# Fitting a minibinder to a DUF1993 protein

The target, a DUF1993 domain-containing protein from Xanthomonadaceae: MSSSKLQQIQHIFVSRLDTLSHILQVGQAHLADRDLINERLAPDMLPLGAQVAFACNQPRGFSQWCAGQPIDNIDPAAVASLEDAHALIADTRARVLAIACDDAQLDEIKRIGMGKGRYCELPGDQYVSEYLMPNLYFHITAAYAILRMLGAPVGKADFMRYLAAHIRQDG

The starting binder, 65 residues long: VDFFDLDEYDLDEQQKKFLRSMKKRAMKRFGSDEEGKKKVKEEMKIDVKAMQRDGFLMGFNPNKQ

In silico complex, binder last:
Amino acid sequence: MSSSKLQQIQHIFVSRLDTLSHILQVGQAHLADRDLINERLAPDMLPLGAQVAFACNQPRGFSQWCAGQPIDNIDPAAVASLEDAHALIADTRARVLAIACDDAQLDEIKRIGMGKGRYCELPGDQYVSEYLMPNLYFHITAAYAILRMLGAPVGKADFMRYLAAHIRQDG
Amino acid sequence: VDFFDLDEYDLDEQQKKFLRSMKKRAMKRFGSDEEGKKKVKEEMKIDVKAMQRDGFLMGFNPNKQ
Repeated sequence: MSSSKLQQIQHIFVSRLDTLSHILQVGQAHLADRDLINERLAPDMLPLGAQVAFACNQPRGFSQWCAGQPIDNIDPAAVASLEDAHALIADTRARVLAIACDDAQLDEIKRIGMGKGRYCELPGDQYVSEYLMPNLYFHITAAYAILRMLGAPVGKADFMRYLAAHIRQDG
Repeated sequence: VDFFDLDEYDLDEQQKKFLRSMKKRAMKRFGSDEEGKKKVKEEMKIDVKAMQRDGFLMGFNPNKQ
């Protein structure tokens, strides 16, 4: 029996949330004397805490949409410490695992607000592929880049740690 | 008198909601005296600039219509 499209989306969201938690843990261990949550990649970019909040918004918003609930964005003031960041990631992960809808949800049209009265409408599978996944990766990459710029020993293997369980060895 | 008025900027209501939350946190970090307000203003100018550039795709509530 093959995995459903929903189960595949859940696996992706969970594994990328685990990546975010992992790179934060590495940064925390190696940069313990820095106020990491307030660090920025560039002078005109939002700080690490906001990058974590926006990364979590993507799978969290998906879970709320699947439950027929209004989507509420995470309060960025709530991510004021690495402890807050880890708690948010864990809560988001639990919400993704609790999704109970079926693949029919992915045929439903999602209206996506683009600000200033603009919007687009996409089927749920394109809502995931065109909007949620790019945003998720953008914000996790921003978090990675902040940590790496500051000297955390994170590399591509840390970013793609979810592949470790799939690695095999030729005889 | 509001020392940093978000209504003066080209921002939608979800962007303003986010920025009000960031202002509140900045005030806790820097304090509410005159020196603290100056630092909050400097931080808020950064956050507004970032929001004006990228905010519509940062994963805010995607439907306000």

The target site spans helices bearing Asn38, Phe54 and Tyr131, loops bearing Arg40, Leu46, Asn73 and Asp75, and a strand running from Lys110 to Gly115. All structures here are computed, and each outcome comes from comparing predicted interfaces, with nothing measured. Every trial mutates the incumbent, the best design so far.

## The binder's tail and second helix

Q: The starting binder has no reliable placement on the target, so its contacts are unknown. Would F56M, G59R and F60L, in its C-terminal tail, make it better?

A: Probably not; predicted binding looks unchanged, and the start remains the incumbent. The variant's placement is also uncertain, leaving no contacts to interpret.

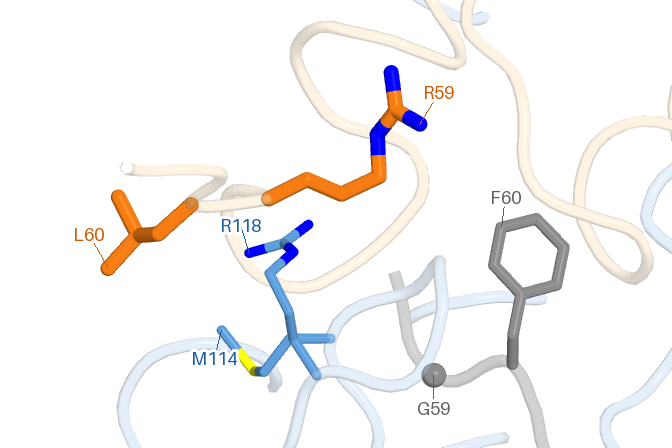
G59R and F60L near target Met114 and Arg118, with the old binder laid onto the new pose; old side chains are gray, new ones orange and target residues blue. The close-ups each come from a single predicted structure, whose polar contacts are dashed; the discussion ignores those that don't recur across predictions.

Q: Is predicted binding lower or higher after E43M in the second helix and N63E in the tail?

A: Lower, so both are dropped. The pair moves a negative charge from helix to tail, but without a dependable pose the cause is unclear.

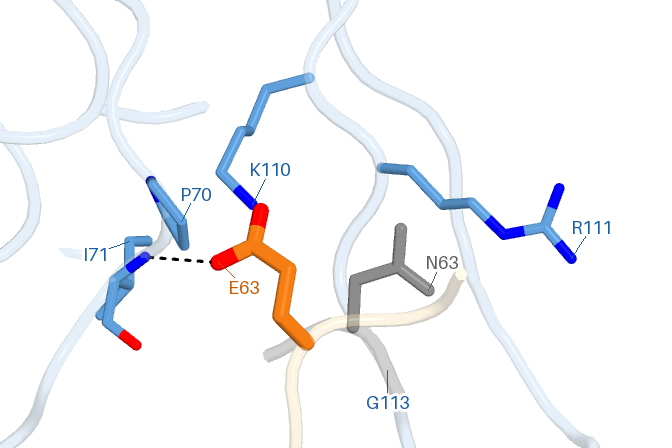
N63E near target Ile71, Lys110 and Arg111.

Q: How does binding shift, if at all, with E43Y alone, which trades that helix glutamate for an aromatic ring?

A: It shifts downward in the prediction, and the incumbent stays. Contacts again offer no explanation, though both variants lacking the binder's Glu43 fare worse, suggesting that the acid is useful.

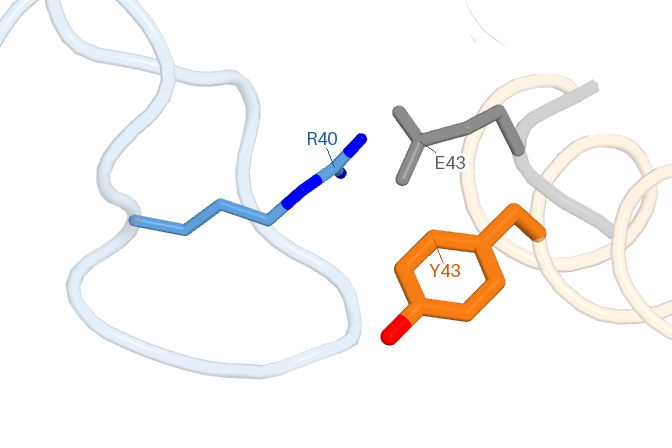
E43Y beside target Arg40.

Q: How does P62I, which replaces a rigid tail proline with a branched hydrophobic residue, affect the bound state?

A: The modelled bound state is stabilised, and this variant becomes the incumbent. The binder now takes a definite position, with its Ile62 against target Gly113. Added packing may help, or removing proline may free the backbone to lie along the target's strand.

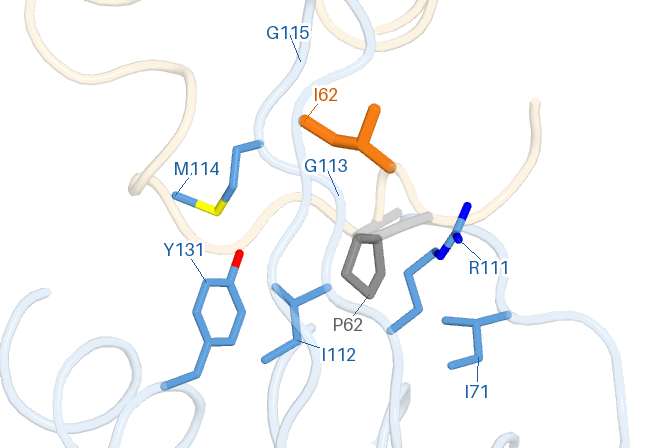
P62I near target Ile112, Gly113 and Met114.

Q: The binder's loop residue Asp10 forms a salt bridge with target Lys116, its Asp47 pairs with target Arg40 and touches Leu46, and its Ile62 meets target Gly113. Is the D10E, D47E and I62N variant predicted to bind more strongly?

A: No, it is expected to bind far more weakly and is discarded. Its placement becomes uncertain. Longer acids may misalign the salt bridges, or asparagine may suit the strand poorly; the trial cannot separate these effects.

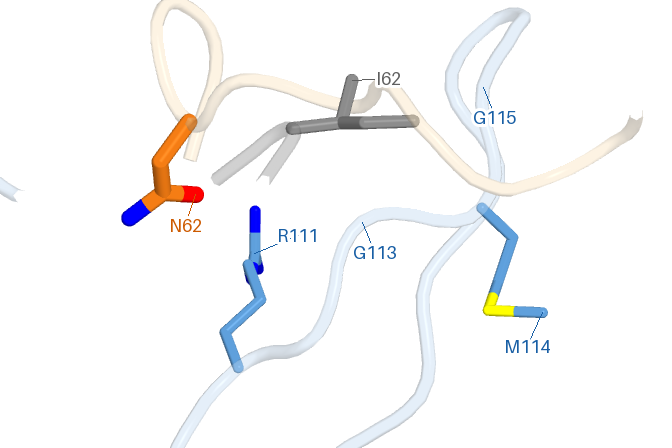
I62N, laid onto the earlier pose, near target Gly113 and Met114.

Q: The binder's Met51, in the second helix, only grazes target Leu46. Its Phe60 lies against target Phe54 and Asn73, with a backbone hydrogen bond to target Tyr131. Would M51F and F60Y make the binder better?

A: Probably, yes: the predicted gain is large, and both are carried forward. The new Phe51 rests on target Leu46 and Phe54, while the binder's Tyr60 keeps the Phe54 and Tyr131 contacts. Fuller coverage of this hydrophobic patch is a plausible reason, although neither mutation is tested alone.

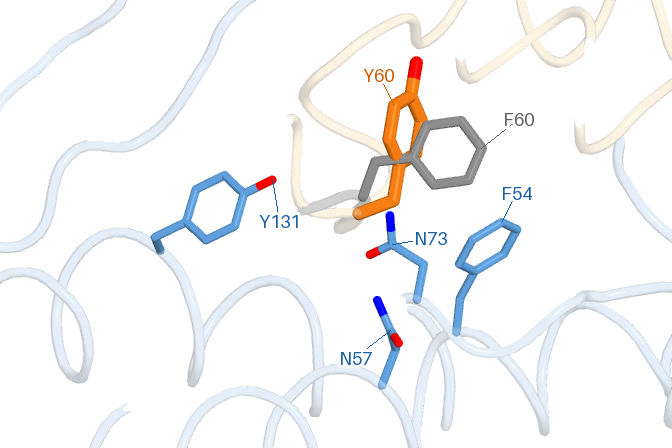
F60Y among target Phe54, Asn57, Asn73 and Tyr131.

## Both helices and the adjoining loops

Q: Ser21, in the binder's first helix, hydrogen-bonds to target Asp75. Is predicted binding lower or higher after S21G?

A: Much lower, so serine stays. Glycine loses the bond and scarcely reaches target Asp75, Pro76 and Ala77. The missing hydroxyl probably matters, and glycine's flexibility may also loosen the helix.

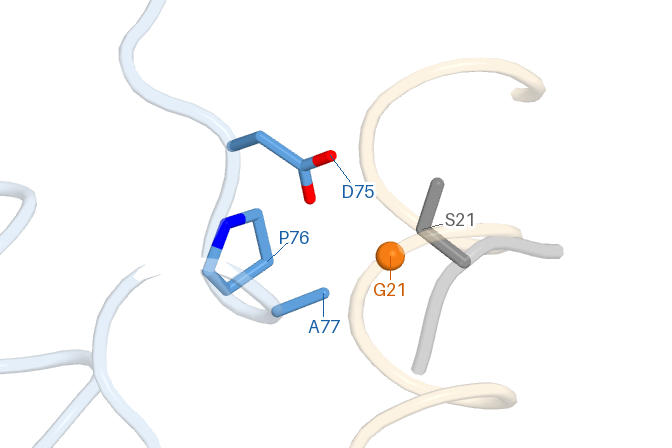
S21G beside target Asp75, Pro76 and Ala77.

Q: The binder's Phe51 covers target Leu46 and Phe54. Its Asn61 touches target Ile71 and hydrogen-bonds to Lys110 and, through the backbone, Asn73. How does binding shift, if at all, with F51L and N61M?

A: Predicted binding shifts sharply downward, and neither is kept. No trustworthy pose remains. Leucine may underfill the hydrophobic patch, and methionine lacks asparagine's hydrogen-bonding amide; either could be responsible.

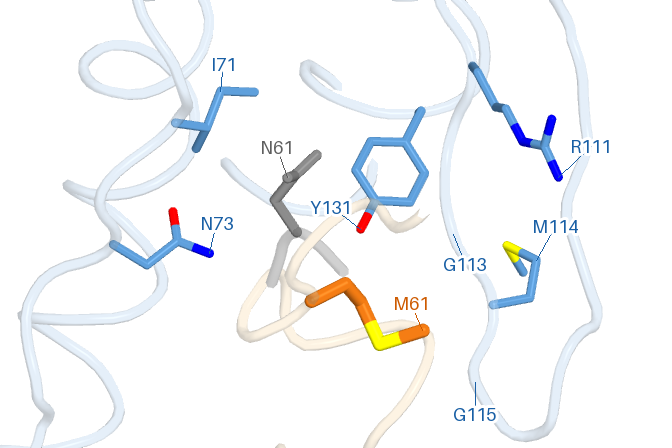
N61M near target Ile71, Asn73 and Gly113.

Q: From the first helix, the binder's Arg25 lies across target Ala77 and Ala80, hydrogen-bonding to Asn38 and the Val79 backbone. How does R25P affect the bound state?

A: The computed bound state is greatly destabilised, and the incumbent stands. The binder can no longer be placed reliably. Proline cannot supply arginine's hydrogen bonds and probably distorts the helix too.

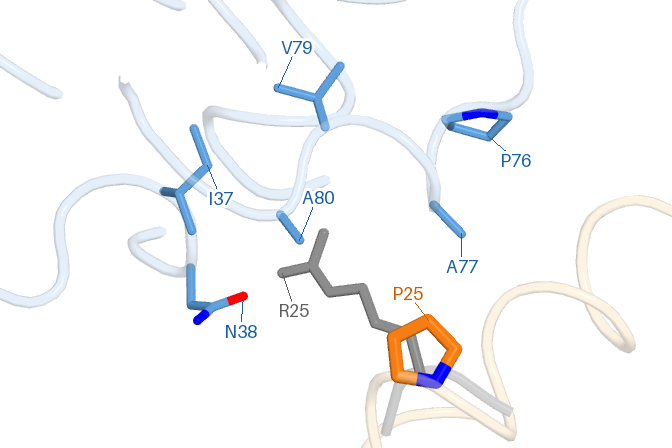
R25P, laid onto the earlier pose, near target Asn38, Ala77, Val79 and Ala80.

Q: R25Q alters that same arginine, while D47F replaces the binder aspartate that meets target Arg40 and Leu46. Is this variant predicted to bind more strongly?

A: No, its modelled binding is far weaker, and it is set aside. Gln25 retains only target Ala77, and Phe47 touches target Asp44 with no salt bridge to Arg40. Losing polar anchors on both helices probably explains the drop, in unknown shares.

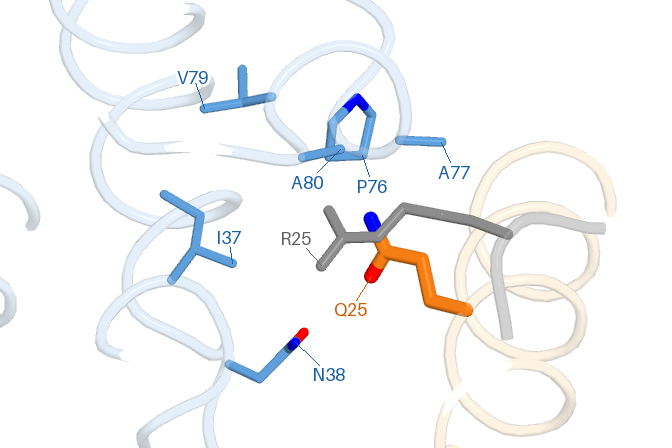
R25Q near target Asn38, Ala77 and Val79.

Q: The binder's first-helix Phe18 nestles against target Phe54, Asn73 and Pro76. Its tail residue Phe56 touches target Met114, with a backbone bond to Tyr131. Would F18W and F56P make the binder better?

A: Probably not; the prediction looks worse, and both phenylalanines stay. The replacements keep those contacts, and Trp18 even adds target Asp75, so contacts do not explain the loss. Crowding by tryptophan or strain from proline is possible.

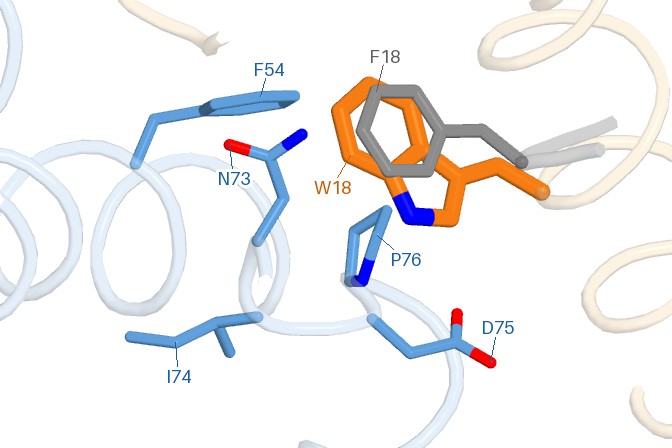
F18W among target Phe54, Asn73, Asp75 and Pro76.

Q: The binder's Asp47 pairs with target Arg40, and its Met58 covers target Leu46 and Phe54. Backbone hydrogen bonds link Met58 to target His139, and the binder's Gly59 to target Asn57 and Gln58. Is predicted binding lower or higher after D47V, M58V and G59Y?

A: Far lower, so the incumbent remains. The binder moves and Val47 makes no salt bridge. Val58 keeps only target Phe54, while Tyr59 turns to target Asn73. The tail may need methionine's reach and glycine's compactness, but the lost charge could matter as much.

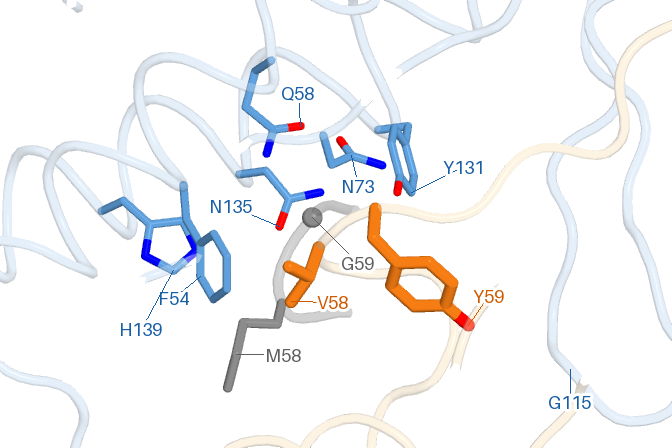
M58V and G59Y near target Phe54, Gln58, Asn73 and His139.

Q: The binder's Asp10 pairs with target Lys116. In the second helix, its Ile46 leans on target Arg40 and its Ala50 on target Met45 and Leu46. How does binding shift, if at all, with D10M, I46P and A50K?

A: It shifts steeply downward in the prediction, and none is retained. The pose becomes unreliable. Each mutation is a suspect: methionine removes a charge, proline disrupts helices, and lysine may not fit where alanine sits.

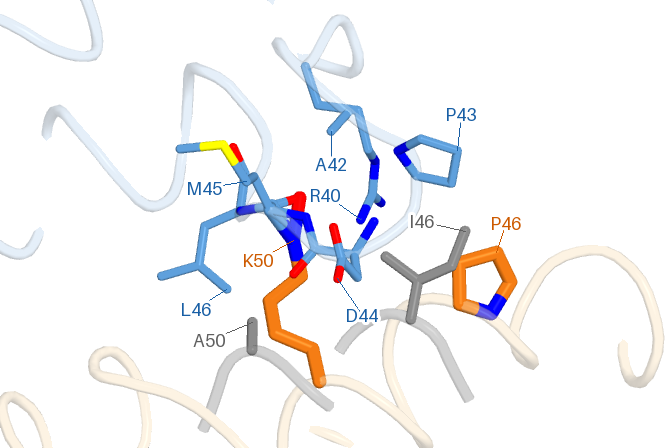
A50K and I46P near target Arg40, Met45 and Leu46.

## The target's Asn38 flank and strand

Q: Arg29, in the binder's first helix, rests against target Asn38. How does R29N affect the bound state?

A: The modelled complex is strongly destabilised, so arginine stays. Asn29 still touches target Asn38 and adds a hydrogen bond, so local contacts do not explain this. Elsewhere, the binder's Gln14 and Phe18 lose target Asn73, suggesting that the helix settles less favorably.

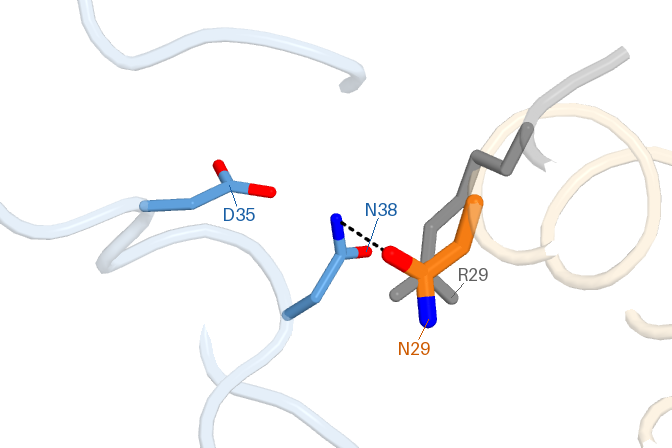
R29N beside target Asp35 and Asn38.

Q: The binder's tail residue Lys64 sits near target Arg111, another positive charge. Is the K64N variant predicted to bind more strongly?

A: No, predicted binding appears comparable, and the mutation is not adopted. Asn64 removes the like-charge pairing and just brushes target Ile71. Repulsion so near a flexible chain end may cost little.

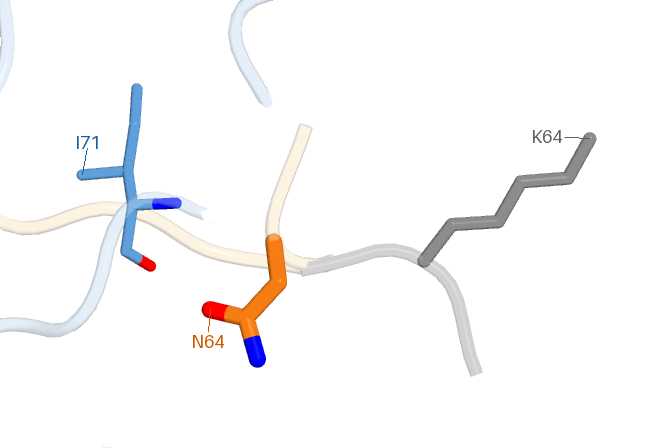
K64N near target Ile71, with the old binder laid onto the new pose.

Q: Would R29S, which shortens the binder side chain lying on target Asn38, make the binder better?

A: Probably not; the prediction looks far worse, and the incumbent holds. Serine also hydrogen-bonds to target Asn38, but the same Asn73 contacts vanish, along with the salt bridge from the binder's Asp10 to target Lys116. Both replacements suggest that long arginine helps position the helix.

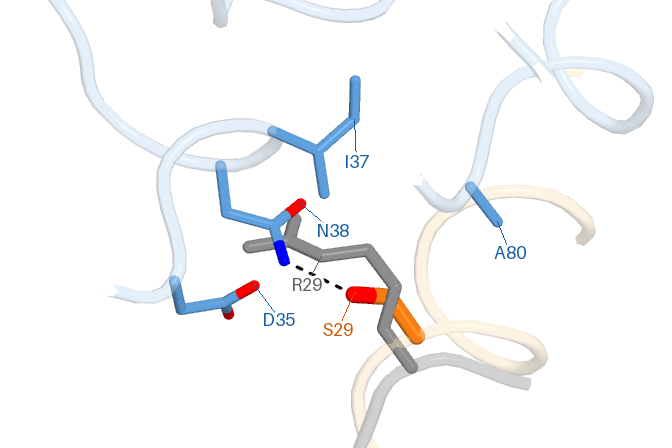
R29S near target Asp35 and Asn38, with the old binder laid onto the new pose.

Q: The binder's Phe56 contacts target Met114 and, through its backbone, Tyr131. Is predicted binding lower or higher after F56Y?

A: Neither; it is essentially the same, and phenylalanine stays. Tyrosine keeps both contacts, and its hydroxyl seems to find no partner on the target.

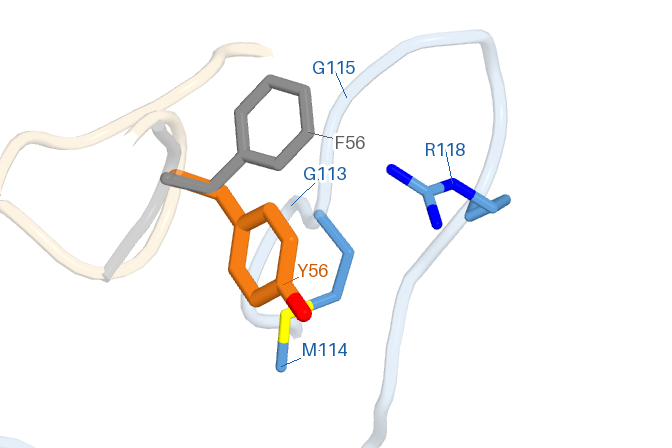
F56Y near target Met114 and Arg118.

Q: The binder's Ile46 touches target Arg40, its Asn61 engages target Ile71, Asn73 and Lys110, and its Ile62 lies on target Gly113 and Met114. How does binding shift, if at all, with I46M, N61D and I62S?

A: Predicted binding shifts upward, making this the incumbent. Met46 reaches target Pro43 as well as Arg40. Asp61 forms a salt bridge with target Lys110, adds contact with Ile112 and hydrogen-bonds to the Gly113 backbone. Ser62 pairs backbone to backbone with that same glycine. Better polar pairing along the strand probably helps, though no mutation can be credited alone.

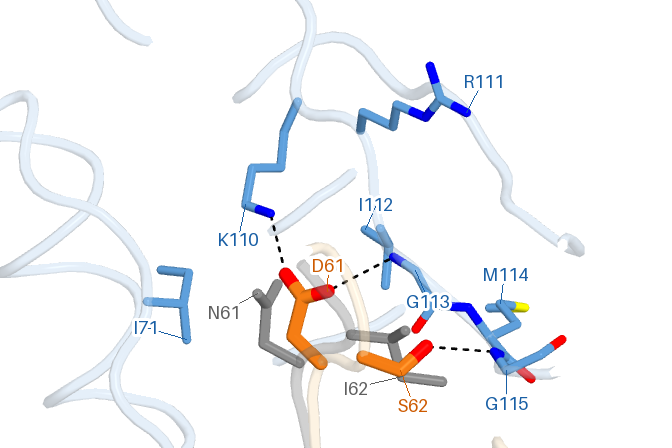
N61D and I62S near target Lys110, Ile112 and Gly113.

## The whole interface

The best design carries I46M, M51F, F60Y, N61D and P62S, the last by way of isoleucine. Its modelled interface is confident, and it is predicted to bind far better than the start.

Its sequence: VDFFDLDEYDLDEQQKKFLRSMKKRAMKRFGSDEEGKKKVKEEMKMDVKAFQRDGFLMGYDSNKQ

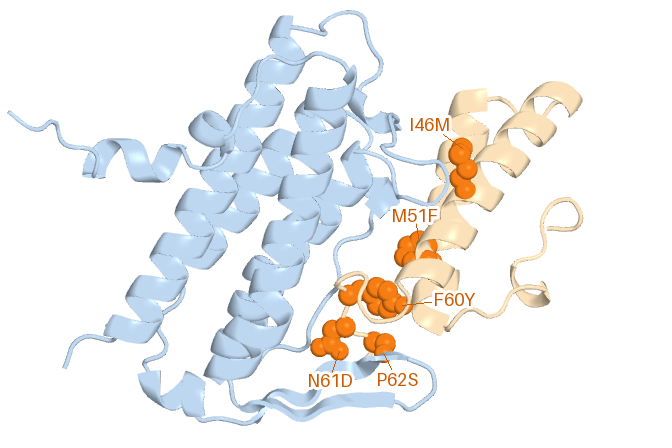
The final complex, with the target pale blue, the binder pale orange and side chains that differ from the start as orange spheres.

The predictions favor a hydrophobic centre, with aromatic residues at binder positions 18, 51 and 60 and methionine at 58 gathered over the target's Phe54 and Leu46 patch. They also favor a tail that pairs with the target's strand, using aspartate at 61 for target Lys110 and an available backbone amide at 62 for target Gly113. Much of this evidence comes from combined mutations.

Around the centre, single mutations support the binder's Ser21 against target Asp75, its Arg29 against target Asn38, and its Glu43, which in the final model joins Asp47 in salt bridges to target Arg40. The binder's Arg25 and Asp10, a small residue at 50 and a hydrophobic one at 46 also appear worth keeping.

The predictions disfavor proline within the helices, glycine at 21, shortened arginines and loss of the acids facing target Arg40. Adding a hydroxyl at binder position 56 or removing the charge at 64 makes little computed difference.